User: The target is a bacterial toxin 50 domain-containing protein from Eubacteriales: MGHGYKGDTGHHHSITENLSSLTSSYDYYNGYFGKKGQGRDYVRNITSADPVKIAQDFYDKAAHGGIELPMSNGKGHYTKMKDGSILSYREVSSSDGTPAVEINIKKSTNHGGIKYQKIHFVKGR

The starting design is a 67-residue minibinder: QFLEGLNKAALRRLIQSLMERDGFDIEEAIHVVYYRFDDEIEESDLDPEEFYEILEDIVEEIEEEMQ

Predicted structure:
């Protein structure tokens, strides 16, 4: 059922309220999830046997209690959190066709140390 | 080039069109533009947080002019 968004009651969660749910499932250190990918520090990789399933799970947890909207370009969805942070999900990234989640805390008033990052979900063992 | 063809003036025209012709509010217009180009930004030298800030500056200027 609808994950990361609920009816017409508005924003209920800051991203920090979802942090324990995320860290119970995903490695987290110094504000970053997963491991450093290629290039800049904000580019992260989370490796799994089923990247699409894991990307959706991550996004559902990270965006819980926010208001989800489709991207007008059709690439995916984004969710506005109460604190001003924005989560985005896309099934296909330009680099290799893997799903990606972006955590954008630029406008957040309460991000609890979570850093701006774009996480690519990569197939592995 | 993405950045050469999408300078601040071009971004402003795009944002203005989204707000005036398509009826997007400020936040929606920023995000429409941001997600239209975010993969290209990842492959470029431009910092995505800096790109987002440029978009915010543009809409603030537009909003002030519409007052």
């Amino acid at each position: 059922m609808g994950h990361g968004y609920k009816g017409d009651t508005g924003h209920h969660h800051s991203i920090t309220e979802n942090l324990s749910s995320l860290t119970s499932s995903y490695d987290y250190y110094n504000g970053y999830f997963g491991k450093k990918g290629q290039g800049r520090d904000y580019v992260r990789n989370i490796t799994s046997a089923d990247p699409v399933k894991i990307a959706q799970d991550f996004y559902d947890k990270a965006a819980h209690g926010g208001i989800e909207l489709p991207m007008s370009n059709g690439k995916g969805h984004y969710t506005k959190m109460k604190d001003g942070s924005i989560l985005s999900y896309r099934e296909v990234s330009s680099s290799d066709g893997t799903p990606a989640v972006e955590i954008n805390i630029k406008k957040s008033t309460n991000h609890g140390g979570i850093k701006y990052q774009k996480i690519h979900f990569v197939k592995g063992r | 080039q993405f950045l050469e063809g999408l300078n601040k003036a071009a971004l402003r025209r795009l944002i203005q069109s989204l707000m005036e012709r398509d009826g997007f509010d400020i936040e929606e217009a920023i995000h429409v533009v941001y997600y239209r180009f975010d993969d290209e930004i990842e492959e470029s030298d431009l910092d995505p947080e800096e790109f987002y800030e440029i978009l915010e500056d543009i809409v603030e200027e537009i909003e002030e002019e519409m007052q």

Where does it sit?

Reply: Its second and third helices lie against target strands bearing Tyr78, Arg90, Glu102 and Lys118, and loops bearing Arg40, Lys106 and Tyr116. All structures and outcomes here are computed, not measured. Each mutation changes a binder residue, and each mutant is compared with the parent sequence, the best design so far.

User: What does Asp38→Thr/Glu49→Ile do? Asp38 forms salt bridges with target Arg90 and Lys118, and Glu49 rests on target Tyr116.

Reply: Predicted affinity falls, and no reliable pose emerges. Threonine cannot form those salt bridges, a plausible cause, though Ile49 may contribute.

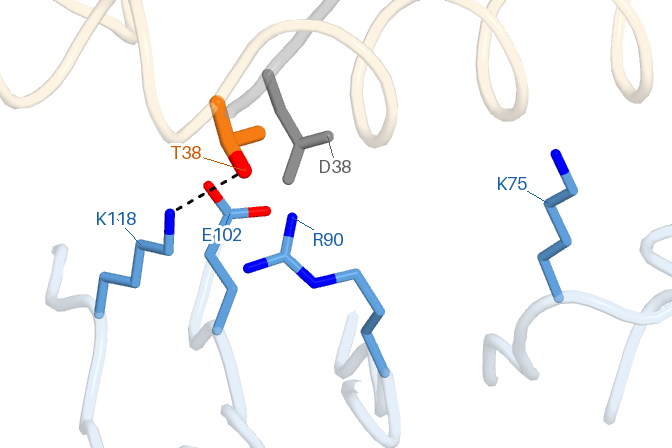
Asp38→Thr near Arg90 and Lys118, with the old side chain gray, the new one orange and target residues blue. Throughout, dashed lines are the polar contacts of just the one model drawn; a bond that most other predictions lack is treated as absent in the text.

User: And Glu27→Ile/Tyr52→Asp? Glu27 pairs with target Lys80, while Tyr52 lies against target Lys106 and Lys107.

Reply: This is predicted to diminish binding sharply, leaving the placement uncertain. Losing a charge pair and an aromatic surface together is probably too much.

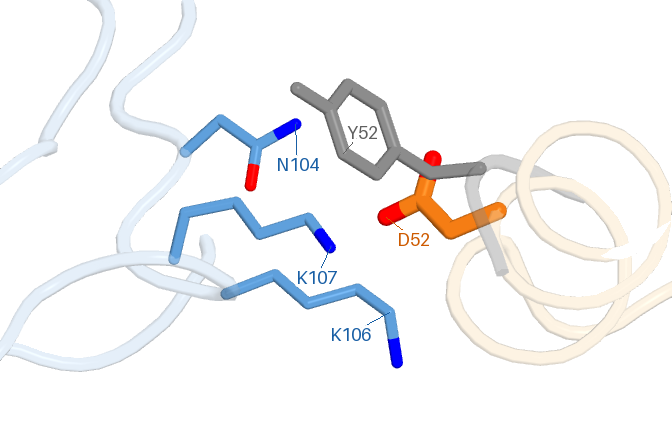
Tyr52→Asp near target Asn104, Lys106 and Lys107.

User: What about Val32→Asp/Glu49→Met? Val32 grazes target Ser72, and Glu49 contacts target Tyr116.

Reply: It comes out ahead in the prediction and becomes the parent sequence. Asp32 hydrogen-bonds to Ser72, and Met49 touches target Lys106 as well as Tyr116. Either may help: carboxylates suit hydroxyls, and flexible methionine fits against rings and lysine stems.

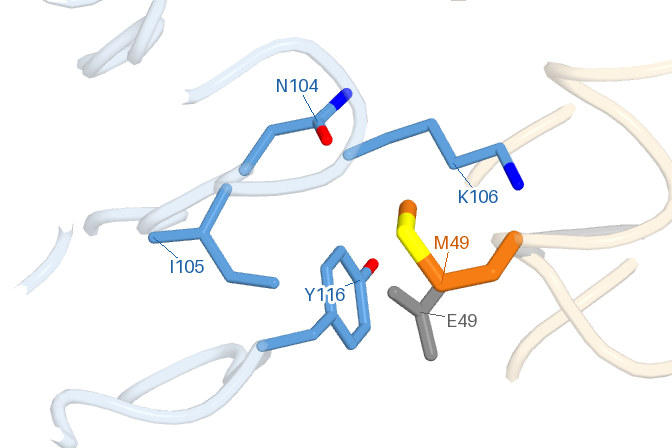
Glu49→Met near target Lys106 and Tyr116.

User: Tyr35→Phe/Glu56→Asp? Tyr35 nestles against target Met71, Tyr78 and Ser88, and Glu56 pairs with target Lys107.

Reply: The pair is expected to hurt. Both replacements keep those contacts, and the Phe35 backbone adds a hydrogen bond to target Arg90, so the contacts don't explain the loss.

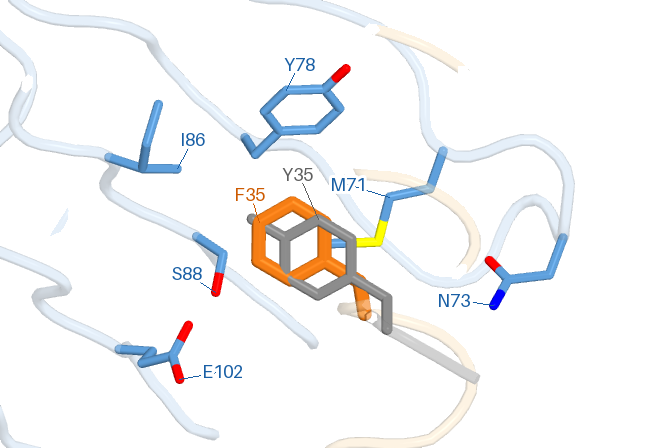
Tyr35→Phe near target Met71, Tyr78 and Ser88.

User: How about His31→Tyr/Met49→Glu? His31 leans on target Tyr78, and Met49 on target Lys106 and Tyr116.

Reply: This mutant comes out behind in the prediction. Tyr31 shifts to target Ile86, and Glu49 only brushes Lys106. Binder Glu53 and Glu56 also lose packing, so a looser third helix may be responsible.

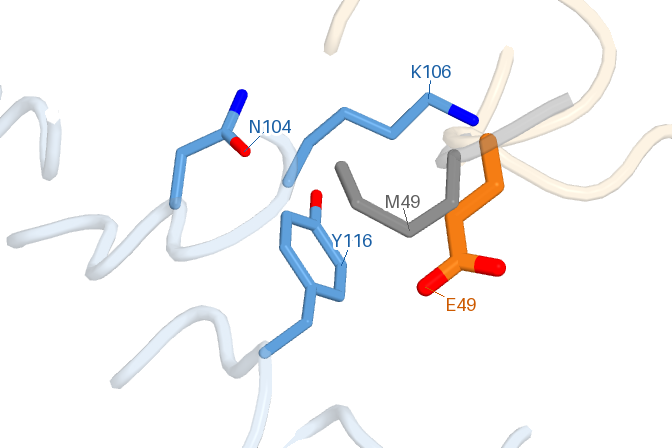
Met49→Glu near target Lys106 and Tyr116.

User: His31→Glu/Tyr34→Met? His31 contacts target Tyr78, while Tyr34 touches and hydrogen-bonds to target Glu102.

Reply: Predicted affinity falls steeply, with no dependable pose. Methionine lacks the hydroxyl for that bond, and glutamate probably replaces the histidine ring poorly.

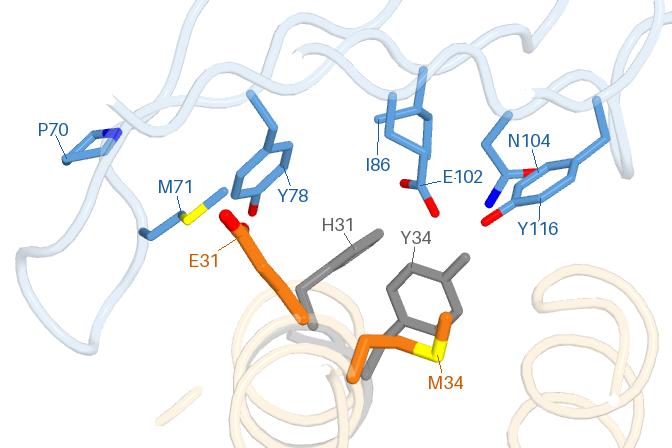
His31→Glu/Tyr34→Met overlaid on the parent's pose, near target Tyr78 and Glu102.

User: What of Tyr35→Phe/Pro48→Leu/Tyr52→Trp? Tyr35 contacts target Met71, Tyr78 and Ser88, Pro48 meets target Tyr42 and Tyr116, and Tyr52 skims target Asn104 and its surroundings.

Reply: They are predicted to be tolerated, with little net change, so the parent stays. Phe35 keeps its packing, Leu48 adds a backbone hydrogen bond to Tyr42, and Trp52 settles on Asn104. Binder Asp38 loses its bridge to target Lys118 and binder Glu42 loses packing, perhaps cancelling the gains.

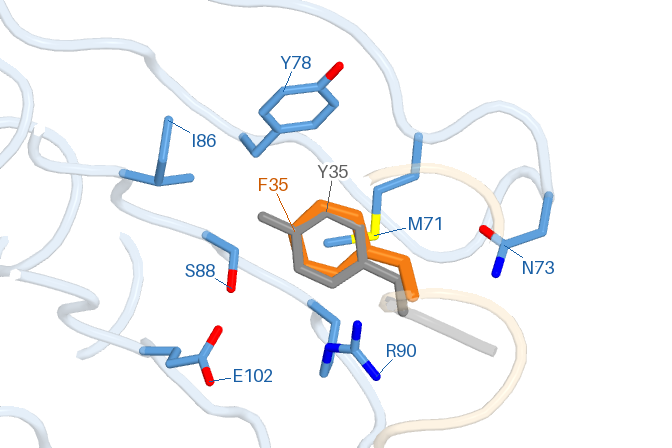
Tyr35→Phe near target Met71, Tyr78 and Ser88.

User: Asp45→Asn/Glu53→Asp? Asp45 hardly reaches target Arg40, and Glu53 both touches and pairs with target Lys106.

Reply: These are predicted to boost binding and are carried forward. The Asn45 backbone hydrogen-bonds to Arg40, Asp53 keeps the salt bridge, and binder Tyr34 regains a hydrogen bond to target Tyr116. The binder's loop may sit better, though neither mutation is isolated.

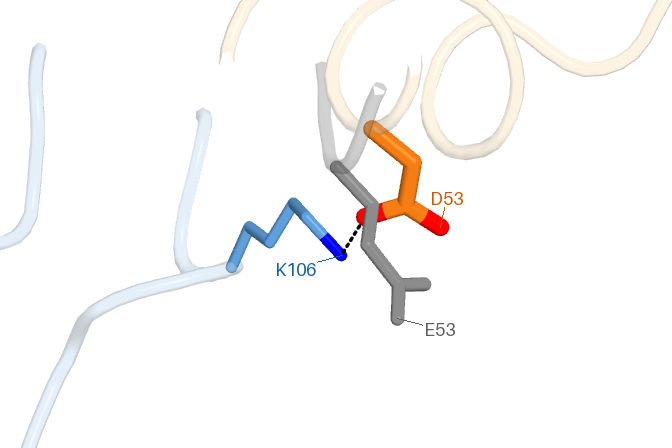
Glu53→Asp beside target Lys106.

User: And Glu42→Lys/Tyr52→Glu? Glu42 pairs with target Lys118, hydrogen-bonds to target His120 and touches target Val43. Tyr52 rests on target Lys106.

Reply: They are predicted to be severely damaging, and the pose is unresolved. Lys42 likely repels Lys118, while position 52 again trades its ring for an acid.

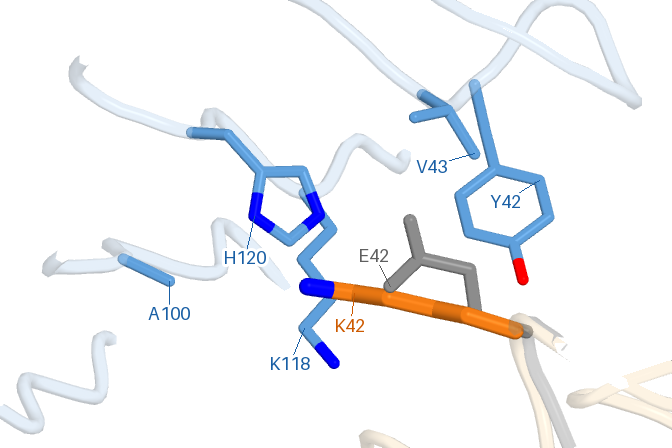
Glu42→Lys overlaid on the parent's pose, near target Val43, Lys118 and His120.

User: Asp38→Tyr/Asp39→Asn/Leu46→Tyr? Both aspartates bridge to target Arg90 and Lys118, and the Leu46 backbone bonds to target Arg40.

Reply: The mutant comes out far behind in the prediction, without a trustworthy pose. Removing both charges probably leaves that basic patch unpartnered, and the bulky tyrosines may add crowding.

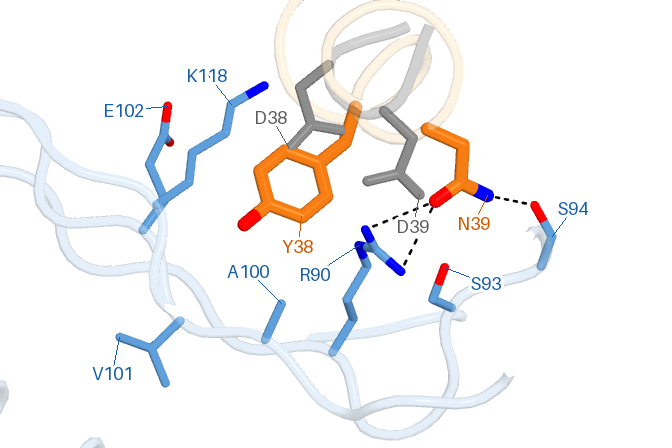
Asp38→Tyr/Asp39→Asn near target Arg90, Ser93 and Lys118.

User: What does Glu42→Phe/Asn45→Gly do? Glu42 engages target Lys118 and His120, and the Asn45 backbone holds target Arg40.

Reply: Predicted affinity falls a long way, and no placement is convincing. Phenylalanine cannot supply glutamate's polar bonds, and glycine may slacken the loop.

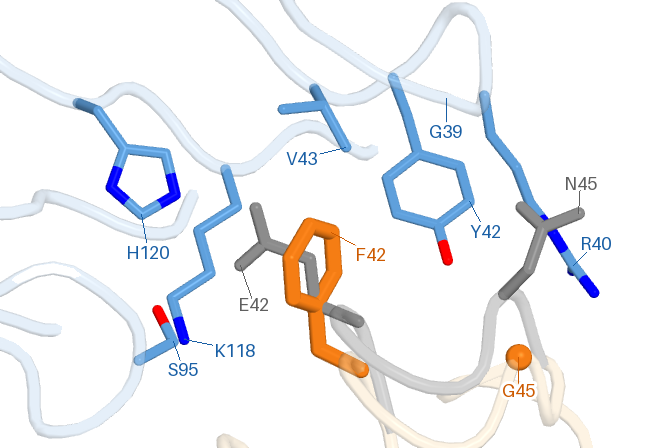
Glu42→Phe/Asn45→Gly near target Arg40, Lys118 and His120.

User: His31→Asp/Asp38→Lys? His31 sits on target Tyr78 and Ile86. Asp38 pairs with target Arg90 and Lys118 but lies near acidic target Glu102.

Reply: This is expected to hurt badly, with no clear pose. Repulsion from the two basic residues probably outweighs any attraction of Lys38 to Glu102, and Asp31 offers little packing surface.

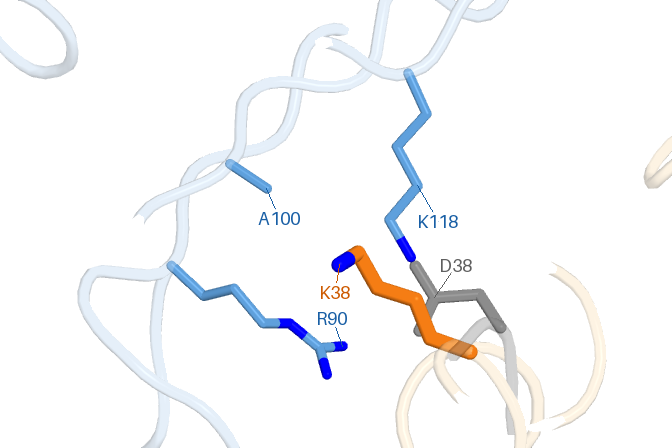
Asp38→Lys overlaid on the parent's pose, near target Arg90 and Lys118.

User: What about Glu27→Asp/Glu42→Asp? Glu27 pairs with target Lys80, and Glu42 meets target Val43, Lys118 and His120.

Reply: The shortening is predicted to diminish binding greatly. Both keep their salt bridges, but Asp42 loses Val43 and His120, and binder Asp39 loses Lys118. Position 42 seems to need reach as well as charge, though Asp27 may share the blame.

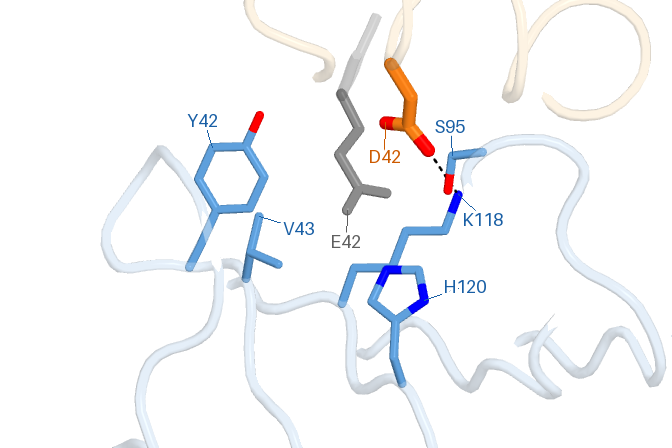
Glu42→Asp near target Val43, Lys118 and His120.

User: Leu18→Ala/Asp47→Asn? Leu18, in the first helix, has no lasting target contact, and Asp47 grazes target Arg40.

Reply: Predicted affinity falls. Contacts are essentially unchanged and offer no explanation; weaker packing within the binder or the lost charge could be involved.

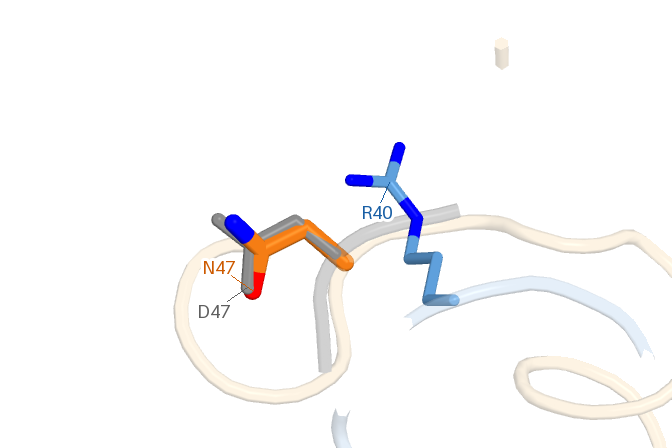
Asp47→Asn beside target Arg40.

User: Glu28→Asp/Leu46→Phe/Asp53→Asn? Glu28 has no regular partner, the Leu46 backbone bonds to target Arg40, and Asp53 pairs with target Lys106.

Reply: The combination is predicted to be damaging. Asp28 takes target Lys80 over from binder Glu27, Phe46 loses the backbone bond, and Asn53 holds Lys106 by a hydrogen bond alone. Those last two changes plausibly cost the most.

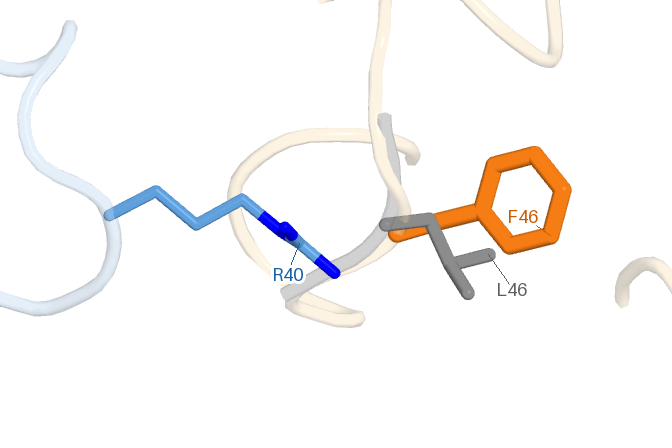
Leu46→Phe beside target Arg40.

User: And Tyr35→Leu/Leu46→Ile? Tyr35 contacts target Met71, Tyr78 and Ser88. Its backbone bonds to target Arg90, and that of Leu46 to target Arg40.

Reply: Predicted affinity is about level, and the parent is kept. Leu35 retains the packing without the Arg90 bond, and Ile46 still holds Arg40. Position 35 apparently can manage without a ring.

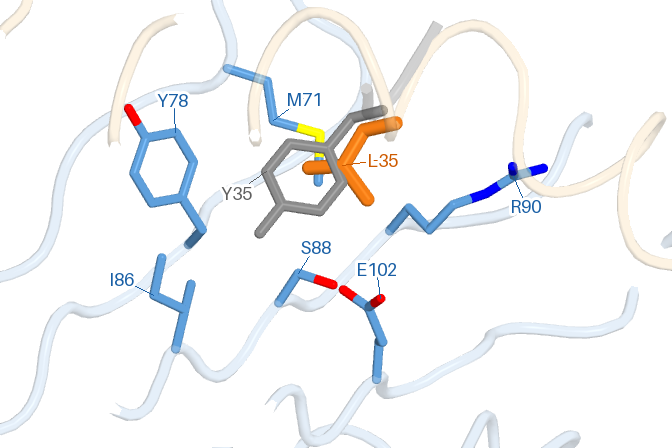
Tyr35→Leu near target Met71, Tyr78 and Ser88.

User: Pro48→Leu/Tyr52→Trp? Pro48 lies against target Tyr42 and Tyr116, and Tyr52 against target Lys106.

Reply: These are predicted to be advantageous and enter the parent sequence. Leu48 keeps its packing and bonds to Tyr42 through its backbone, perhaps using the amide hydrogen that proline lacks. The broader Trp52 covers both target Asn104 and Lys106. Tyr35→Phe may have masked this benefit earlier, but the parent also differed then.

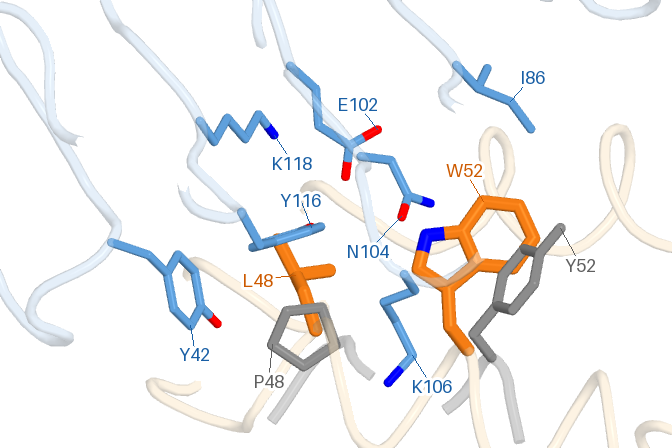
Pro48→Leu/Tyr52→Trp near target Tyr42, Asn104, Lys106 and Tyr116.

User: Phe2→Leu/Asp38→Glu/Glu56→Asp? Phe2 has no persistent target contact, Asp38 now pairs only with target Arg90, and Glu56 touches target Lys107.

Reply: The mutations are expected to help and are kept. Glu38 spans Arg90 and target Lys118, though it nears target Glu102 and binder Asp39 loses Arg90. Asp56 gains a salt bridge to Lys107, while Leu2 makes no steady contact. The longer reach of Glu38 is a plausible benefit, but it is not isolated.

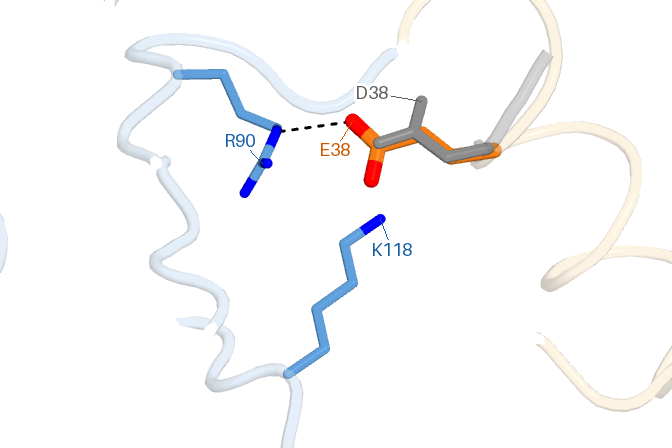
Asp38→Glu near target Arg90 and Lys118.

User: Which design is best overall?

Reply: That last mutant, which comes out far ahead of the start in the prediction and has a confidently modelled interface: QLLEGLNKAALRRLIQSLMERDGFDIEEAIHDVYYRFEDEIEESNLDLMEFWDILDDIVEEIEEEMQ

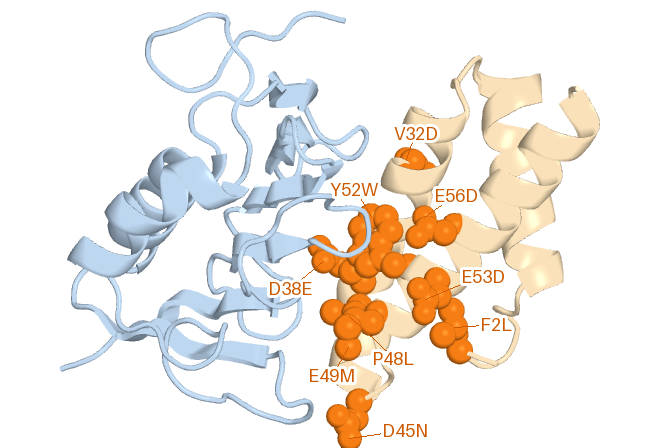
The final complex, with the target pale blue, the binder pale orange and side chains that differ from the start as orange spheres.

User: What does this target want from a binder?

Reply: The predictions favor an acidic second helix. Binder Glu38, Asp39 and Glu42 converge on target Lys118, with Glu38 also meeting Arg90 and Glu42 reaching His120. Binder Glu27, Asp53 and Asp56 pair with target Lys80, Lys106 and Lys107, and Asp32 bonds to target Ser72.

They also favor packing and hydrogen bonds around these charges: binder His31 on target Tyr78, tyrosine or leucine at 35 on target Met71 and Tyr78, and binder Tyr34 bonding to target Glu102. On the third helix, Leu48, Met49 and Trp52 cover target Tyr116 and nearby residues, while the Asn45 backbone holds target Arg40.

They argue against removing or reversing the charge at binder positions 38 and 42, shortening Glu42, or placing acids at 31 and 52. Every mutant carries several mutations, so these single-position preferences remain inferences.